# Mutations in a minibinder against Arabidopsis vesicle-fusing ATPase

The target was the vesicle-fusing ATPase of Arabidopsis.

Target sequence: MAGARSKADVTSPLRYDERLRILEAATEKMRKEGALDSNLNLGVIASRTVNYDRPELELLVRLAQGNALSTQLLRKRGDPTTEGLKLTIGDFTSAMVDVKPASENESSSSSP

Starting binder sequence: MSLLEKLFERIEILIDALRKLAKKNGEDGERLNKVMKRYNKVPKYNRADKKKLEKAADILDELIEIYSEARKKAKS

Predicted structure:
């Protein structure tokens, strides 16, 4: 019995270039609309999302977009005809607090 | 705040904003009403699970789409 270490069973993490491609595809519509902040570097996001799988990355982008839109609508006093929507690295950073890879939900024994 | 609670918060903000936009545009918001019905069916107080997260994320994505369509109409 050889080869018990199947890659499919270990659930190899996506590589950086695969994570970058997922992020680029998920944000492509906003990029074409000019709604990505000029300082947003998806490569930085890809480097910070080690161990995220495809569903987690897609959820991350959706929440980040929700963060950006919600922030803009609250700041603009609720006029949703809004110009100037920009998805920023801050929106992703905030989303990363909430969207964590399954490998990080481990036993923390420091709970009160 | 849990991830699911954060998704719910974003959904509720978008729903409120989109209701205002529909009124401004003289629209009955039928697509929005259907999304609101789907959202109301998601149990808010039970433990998060994968299916609830997926449903919340799908609802959020559709609300963003409704906003994008309204934005294009206002710009074009």
């Amino acid at each position: 019995m050889a080869g018990a270490r199947s890659k499919a069973d270990v659930t190899s993490p996506l590589r950086y270039d695969e994570r970058l491609r997922i992020l680029e595809a998920a944000t492509e519509k906003m990029r074409k609309e000019g709604a990505l902040d000029s300082n947003l570097n998806l490569g930085v996001i890809a480097s910070r999302t080690v161990n995220y799988d495809r569903p987690e990355l897609e959820l991350l982008v959706r929440l980040a977009q929700g963060n950006a839109l919600s922030t803009q609508l609250l700041r603009k006093r609720g006029d949703p005809t809004t110009e100037g929507l920009k998805l920023t690295i801050g929106d992703f950073t905030s989303a990363m607090v909430d969207v964590k890879p399954a490998s990080e939900n481990e036993s923390s024994s420091s709970s009160p | 705040m849990s991830l699911l609670e954060k998704l719910f918060e974003r959904i509720e903000i978008l729903i409120d904003a989109l209701r205002k936009l529909a009124k401004k545009n003289g629209e009955d918001g039928e697509r929005l009403n259907k999304v609101m019905k789907r959202y109301n069916k998601v149990p808010k107080y039970n433990r998060a699970d994968k299916k609830k997260l997926e449903k919340a994320a799908d609802i959020l994505d559709e609300l963003i789409e409704i906003y994008s369509e309204a934005r294009k109409k206002a710009k074009s």

All structures were computed, and each effect came from comparing predicted interfaces rather than from measurement.

## Helix 3 and the far end of helix 1

The first mutant, K75M, replaced a lysine at the end of binder helix 3 that had no lasting contact with the target. Under this mutation, the interface was predicted to become weaker. Met75 did not engage the target either, so the contacts did not explain the loss. The starting design remained the running best.

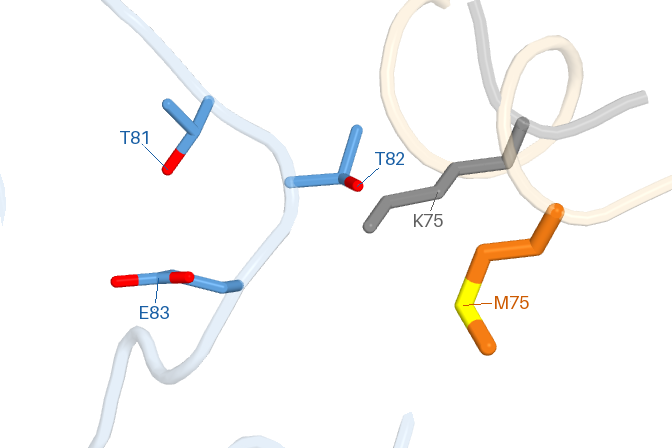
K75M near target Thr81, Thr82 and Glu83, with the old side chain in gray, the new one in orange and target residues in blue. These views use one predicted model apiece and draw its polar contacts as dashes; the text follows the consensus of the predictions, so the two can differ.

K6R/L21K/I64L/K72R altered binder helices 1 and 3. In helix 1, Lys6 had rested against target Asp98, and Leu21 against target Pro80. In helix 3, Ile64 had met target Gln65, while Lys72 grazed target Glu33. Predicted binding trailed that of the running best by a wide margin. The mutant could not be placed reliably on the target, leaving no new contacts to interpret. A charge at the nonpolar Pro80 contact may have hurt, but no mutation could be singled out.

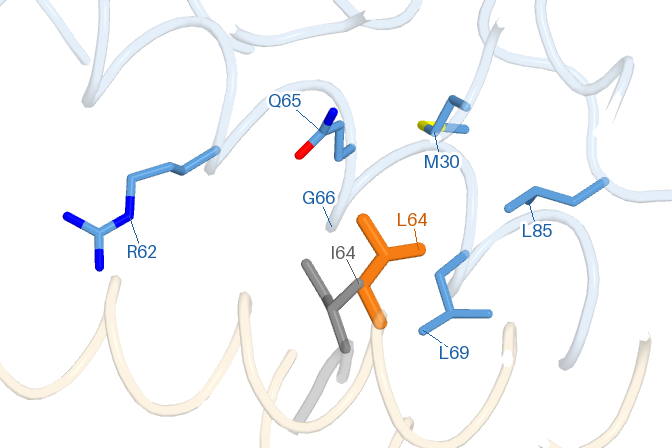
I64L with target Met30, Arg62, Gln65, Gly66, Leu69 and Leu85.

A57L enlarged a helix 3 alanine that only just reached target Leu59 and Arg62. The mutant was predicted to bind more strongly and became the running best. Leu57 settled against target Leu59, suggesting that it covered hydrophobic surface the methyl group had left exposed. Helix 1 also gained contacts: binder Leu3 met target Leu63, binder Arg10 met target Ser70, and binder Lys20 hydrogen-bonded to the backbone of target Arg77.

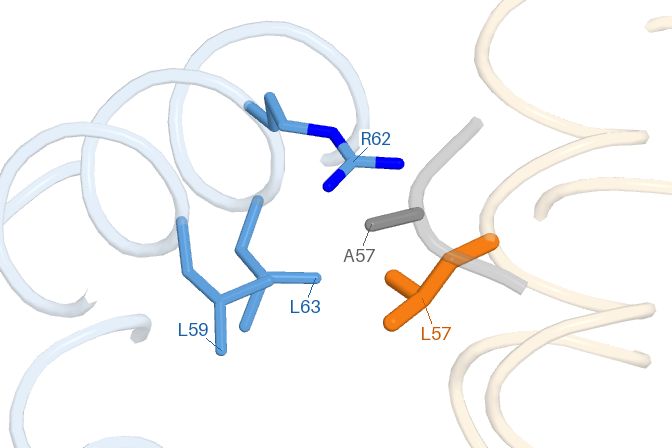
A57L with target Leu59, Arg62 and Leu63.

One helical turn along, D61Q replaced an aspartate that formed a salt bridge with target Arg62. It was likely a setback for predicted binding and was dropped. Gln61 merely brushed target Arg62 and Gln65, probably because a neutral amide attracts arginine less than a carboxylate does. Binder Leu7 gained contact with target Leu63, but binder Ile13, Ala17 and Lys20 lost interactions with target Ser70, Pro80 and Arg77, respectively.

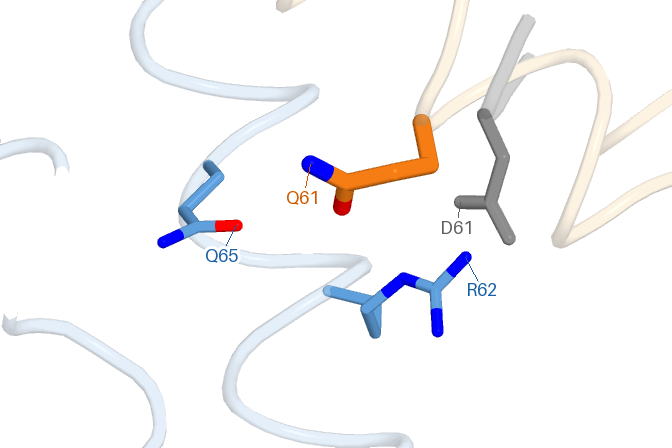
D61Q with target Arg62 and Gln65.

L21I changed the branching of a helix 1 residue that, in the running best, lay against Thr82 in a target loop. The modelled interface was plausibly more stable, and the mutation was carried forward with A57L. Ile21 touched target Pro80 and Thr81 as well as Thr82. Since leucine and isoleucine are the same size, the gain probably came from a shape better matched to the loop.

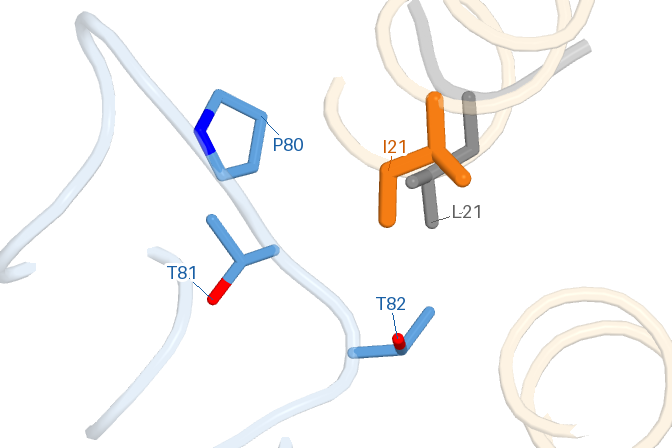
L21I with target Pro80, Thr81 and Thr82.

## Around target Arg62 and Asp98

I13Q/L57D put polar side chains at two aliphatic positions. Binder Ile13, in helix 1, had contacted target Ser70 and Leu74, and binder Leu57 had contacted target Leu59 and Arg62. The interface was predicted to become much weaker, and the pair was discarded. Gln13 kept only a glancing contact with target Ser70, while Asp57 formed a salt bridge with target Arg62 but left Leu59. The binder shifted, making some new contacts but loosening its hold on target Arg77 and Pro80. The added ion pair apparently could not offset the lost hydrophobic contacts, although the mutations were not tested separately.

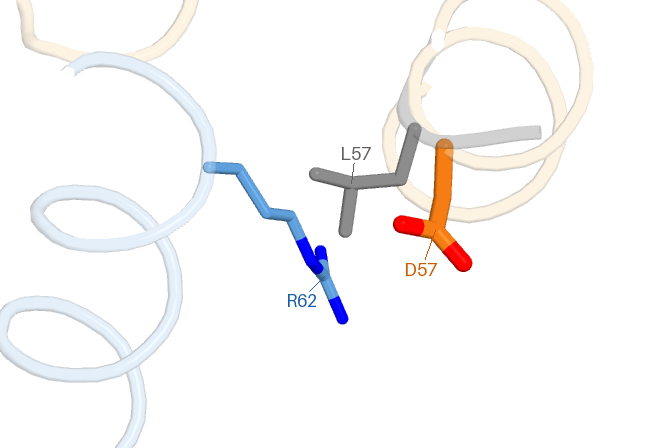
L57D with target Arg62, the old binder superimposed on the new pose.

K6R, now alone, replaced the helix 1 lysine that lay along target Asp98 and paired with its charge. Predicted binding fell short of the running best, so lysine stayed. Arg6 preserved the salt bridge but not the close packing, and binder Arg10 lost its packing against target Asn67. Positive charge alone seemed insufficient here, perhaps because the broad guanidinium group fitted less well than lysine's slender tip.

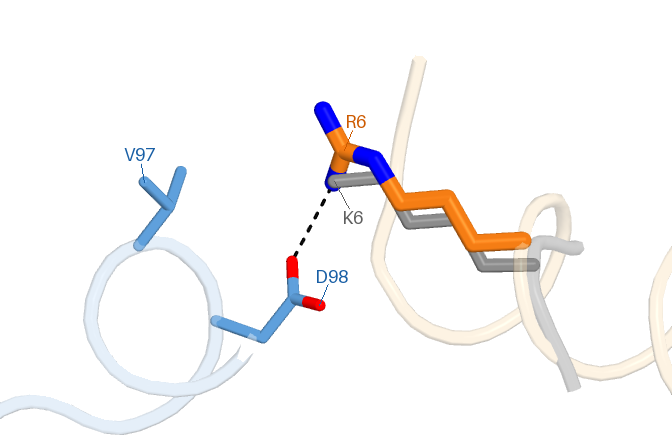
K6R with target Val97 and Asp98.

D61Q/E65A neutralized two acids on helix 3: Asp61, which paired with target Arg62, and Glu65, which skimmed target Lys29. This mutant was expected to bind far less strongly and was not kept. Neither new residue held a contact, and the binder moved, losing packing at target Ser70 and Pro80. The loss exceeded that for D61Q in the earlier background, hinting that Glu65 contributed more than its slight contact suggested.

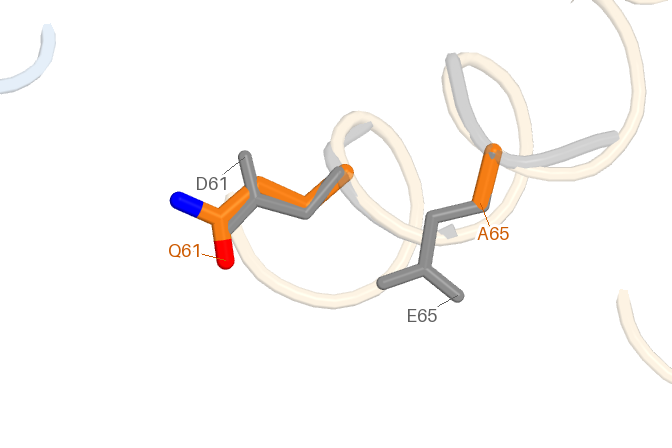
D61Q/E65A with the old binder superimposed on the new pose and no target residue near enough to draw.

## Contacts from target Thr82 to Leu63 and Arg62

R71N shortened a helix 3 arginine that hydrogen-bonded to the backbone of target Glu33 and leaned on target Thr82. The prediction marked it as a likely setback, and arginine was retained. Asn71 stayed against Thr82 and formed a hydrogen bond to it, but no longer reached Glu33. Arginine's length probably mattered because it linked separate segments of the target.

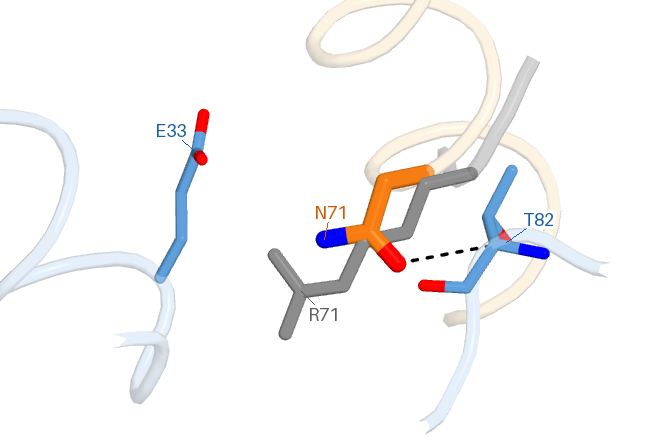
R71N with target Glu33 and Thr82.

L3K/K6M/L14T/L57Y changed three helix 1 positions and one in helix 3. Binder Leu3 had touched target Leu63 and Asp98, and binder Lys6 had paired with Asp98. Binder Leu14 had sat among target Leu69, Ser70 and Leu73, and binder Leu57 against target Leu59 and Arg62. The modelled interface was plausibly far less stable, and the set was rejected.

Lys3 hydrogen-bonded to the backbone of target Asp98 but gave up Leu63, and Met6 lost the salt bridge. Thr14 retained the target leucines but, like binder Ile13, parted from target Ser70. Tyr57 contacted target Leu59 and Leu63. Poorer packing and charge pairing along helix 1 offered a possible explanation, though individual effects were unresolved.

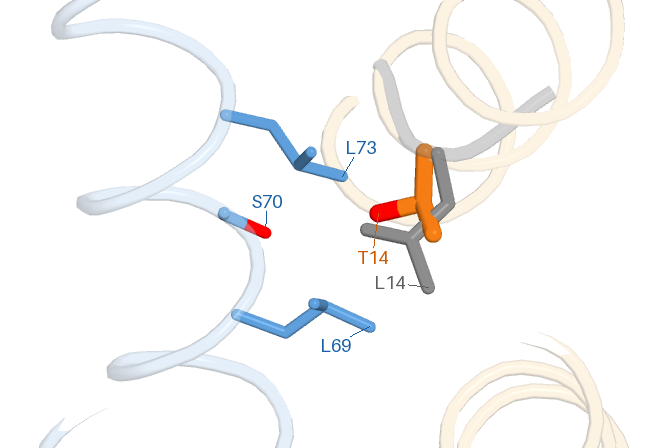
L14T with target Leu69, Ser70 and Leu73.

L7H replaced a helix 1 leucine that lightly touched target Leu63. Under this mutation, the interface was predicted to weaken sharply, so leucine was kept. His7 actually made fuller contact with Leu63, while binder Leu14 lost contact with target Ser70. These small changes did not explain so large a loss, though partly burying a polar ring beside a leucine may have been costly.

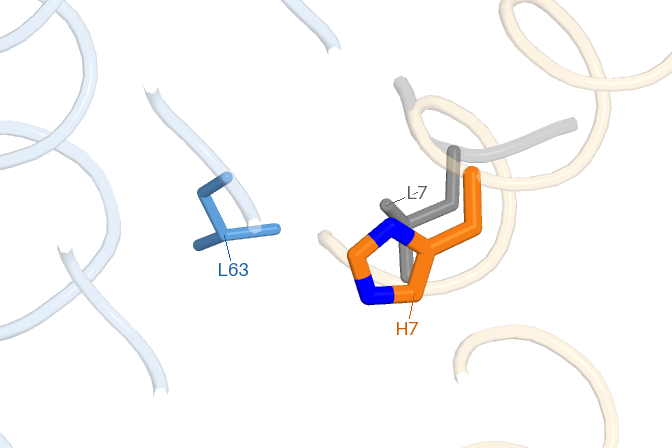
L7H with target Leu63.

D58N removed the charge from another helix 3 aspartate paired with target Arg62. Predicted binding resembled that of the running best, which was left unchanged. Asn58 hydrogen-bonded to the same arginine. A neutral partner seemed adequate here, possibly because binder Asp61 still supplied a negative charge nearby.

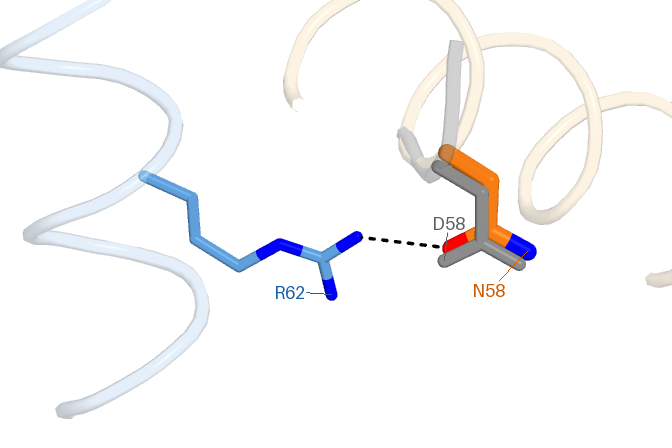
D58N with target Arg62.

## The surface around target Leu69 and Leu85

R10K/Y67F combined two conservative mutations. In helix 1, Arg10 had hydrogen-bonded to target Asn67 and touched Ser70. In helix 3, Tyr67 had lain against target Leu69, Thr82 and Leu85, with a hydrogen bond to the Thr82 backbone. The computed interface was plausibly more stable, and both mutations entered the running best.

Lys10 preserved the arginine's contacts and added target Gly66. Phe67 gave up the hydrogen bond but reached target Leu73. Binder Ile64 also gained target Leu69, while binder Ile21 lost target Thr82. A wholly nonpolar ring may have suited this leucine-rich surface, but the benefit could have come from either mutation.

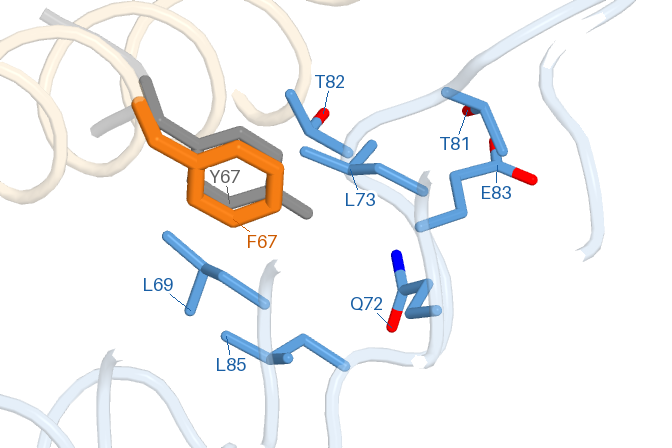
Y67F with target Leu69, Gln72, Leu73, Thr81, Thr82, Glu83 and Leu85.

S68F replaced the neighbouring helix 3 serine, which hydrogen-bonded to target Glu33. The mutant was predicted to bind about as strongly as the running best and was not adopted. Phe68 spread across target Lys29, Met30, Glu33 and Leu85, and binder Arg71 gained a hydrogen bond to the backbone of target Thr82. The added packing may simply have balanced the loss of serine's polar interaction.

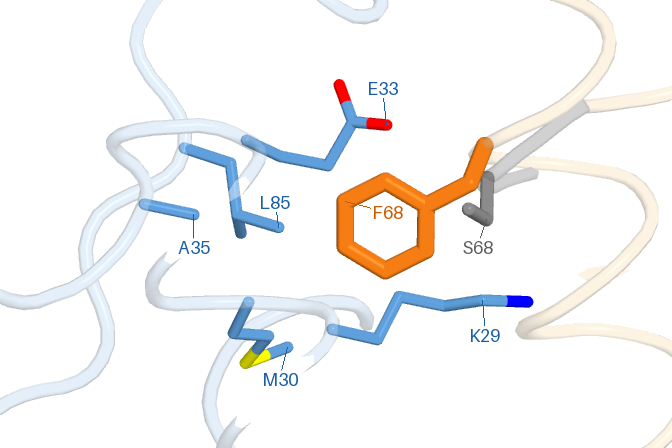
S68F with target Lys29, Met30, Glu33, Ala35 and Leu85.

L14M/L60N/S68F/K75N joined that mutation to three others. Binder Leu14 had contacted target Leu69, Ser70 and Leu73, and Leu60 in helix 3 had covered target Gly66. Binder Ser68 and Lys75 had both hydrogen-bonded to target Glu33, the lysine to its backbone. The combination was likely an improvement in predicted binding and became the running best.

Met14 kept the leucine's partners, and Asn60 hydrogen-bonded to the backbone of target Arg62. Phe68 lay against target Met30, Glu33, Ala35 and Leu85, while Asn75 made no persistent contact. Binder Glu54 gained a salt bridge to target Arg62, and binder Leu57 pressed against the same arginine. Binder Ile21 recovered target Thr82, although binder Lys10 lost packing at target Gly66 and Asn67. Fuller engagement of Arg62 was a plausible source of the gain, but no single mutation could be credited, and S68F alone had been neutral.

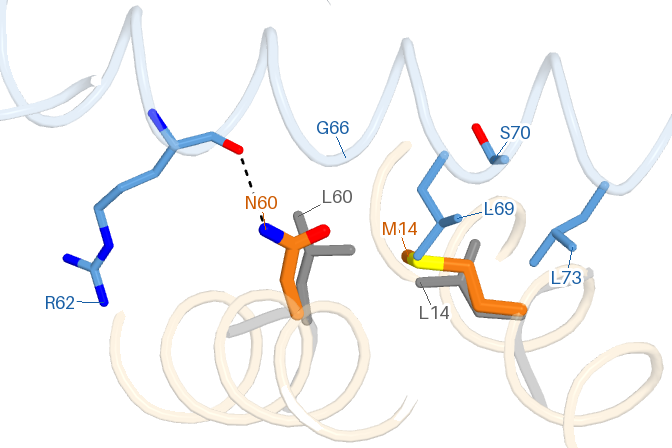
L14M/L60N with target Arg62, Gly66, Leu69, Ser70 and Leu73.

K34R exchanged one basic residue for another in binder helix 2, where the lysine had no sustained contact with the target. The interface was predicted to become neither stronger nor weaker, and the mutation was left out. Arg34 likewise found no target partner, consistent with a conservative change outside the interface.

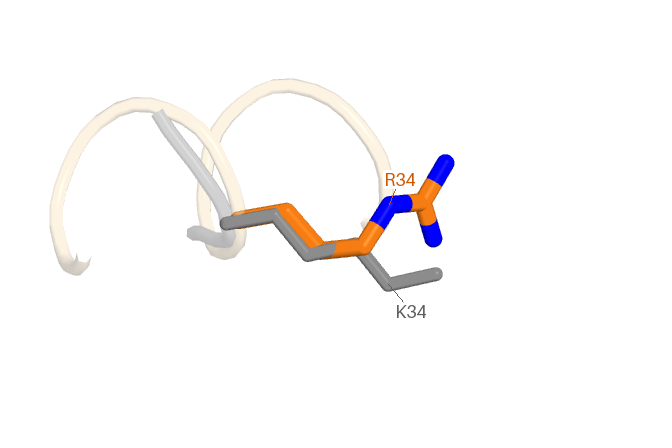
K34R, with no target residue near enough to draw.

## The interface as a whole

The overall best design carried R10K/L14M/L21I/A57L/L60N/Y67F/S68F/K75N. Its predicted binding was far better than that of the starting design, and its interface was modelled with confidence.

Final binder sequence: MSLLEKLFEKIEIMIDALRKIAKKNGEDGERLNKVMKRYNKVPKYNRADKKKLEKALDINDELIEIFFEARKKANS

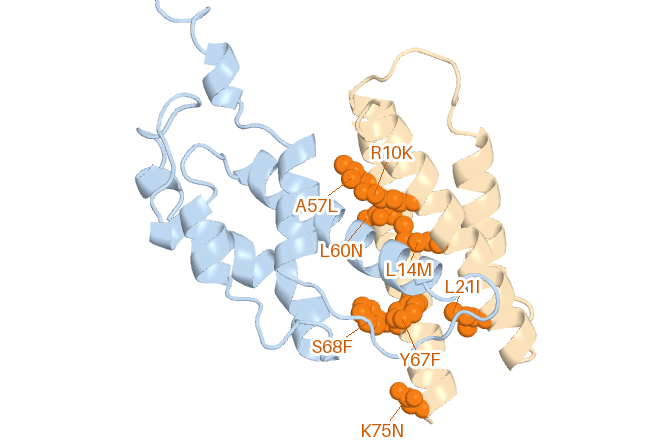
The final complex, with the target in pale blue, the binder in pale orange and side chains that differ from the start as orange spheres.

The predictions favored a largely nonpolar face on binder helices 1 and 3. Binder Ile13, Met14, Ala17, Ile64 and Phe67 together covered target Leu69, Leu73, Leu74 and Leu85, while leucines at binder positions 3, 7 and 57 covered the patch formed by target Leu59 and Leu63. The clearest individual preferences were leucine over alanine at position 57, and isoleucine over leucine at position 21, facing the target's Pro80 loop. Binder Lys10, Met14, Asn60, Phe67, Phe68 and Asn75 were favored only as parts of combinations.

Around this face, the predictions favored complementary charges of suitable reach: binder Lys6 for target Asp98, binder Asp61 for target Arg62, and binder Arg71 for target Glu33. Binder Glu54 and Asp58 also paired with Arg62, although position 58 tolerated an amide. The changes to avoid, by these predictions, were glutamine at binder position 61, histidine at 7, arginine at 6, asparagine at 71 and, for unclear reasons, methionine at 75. On the weaker evidence of combined mutations, they also favored keeping polar or charged side chains out of binder positions 3, 13, 14, 21 and 57.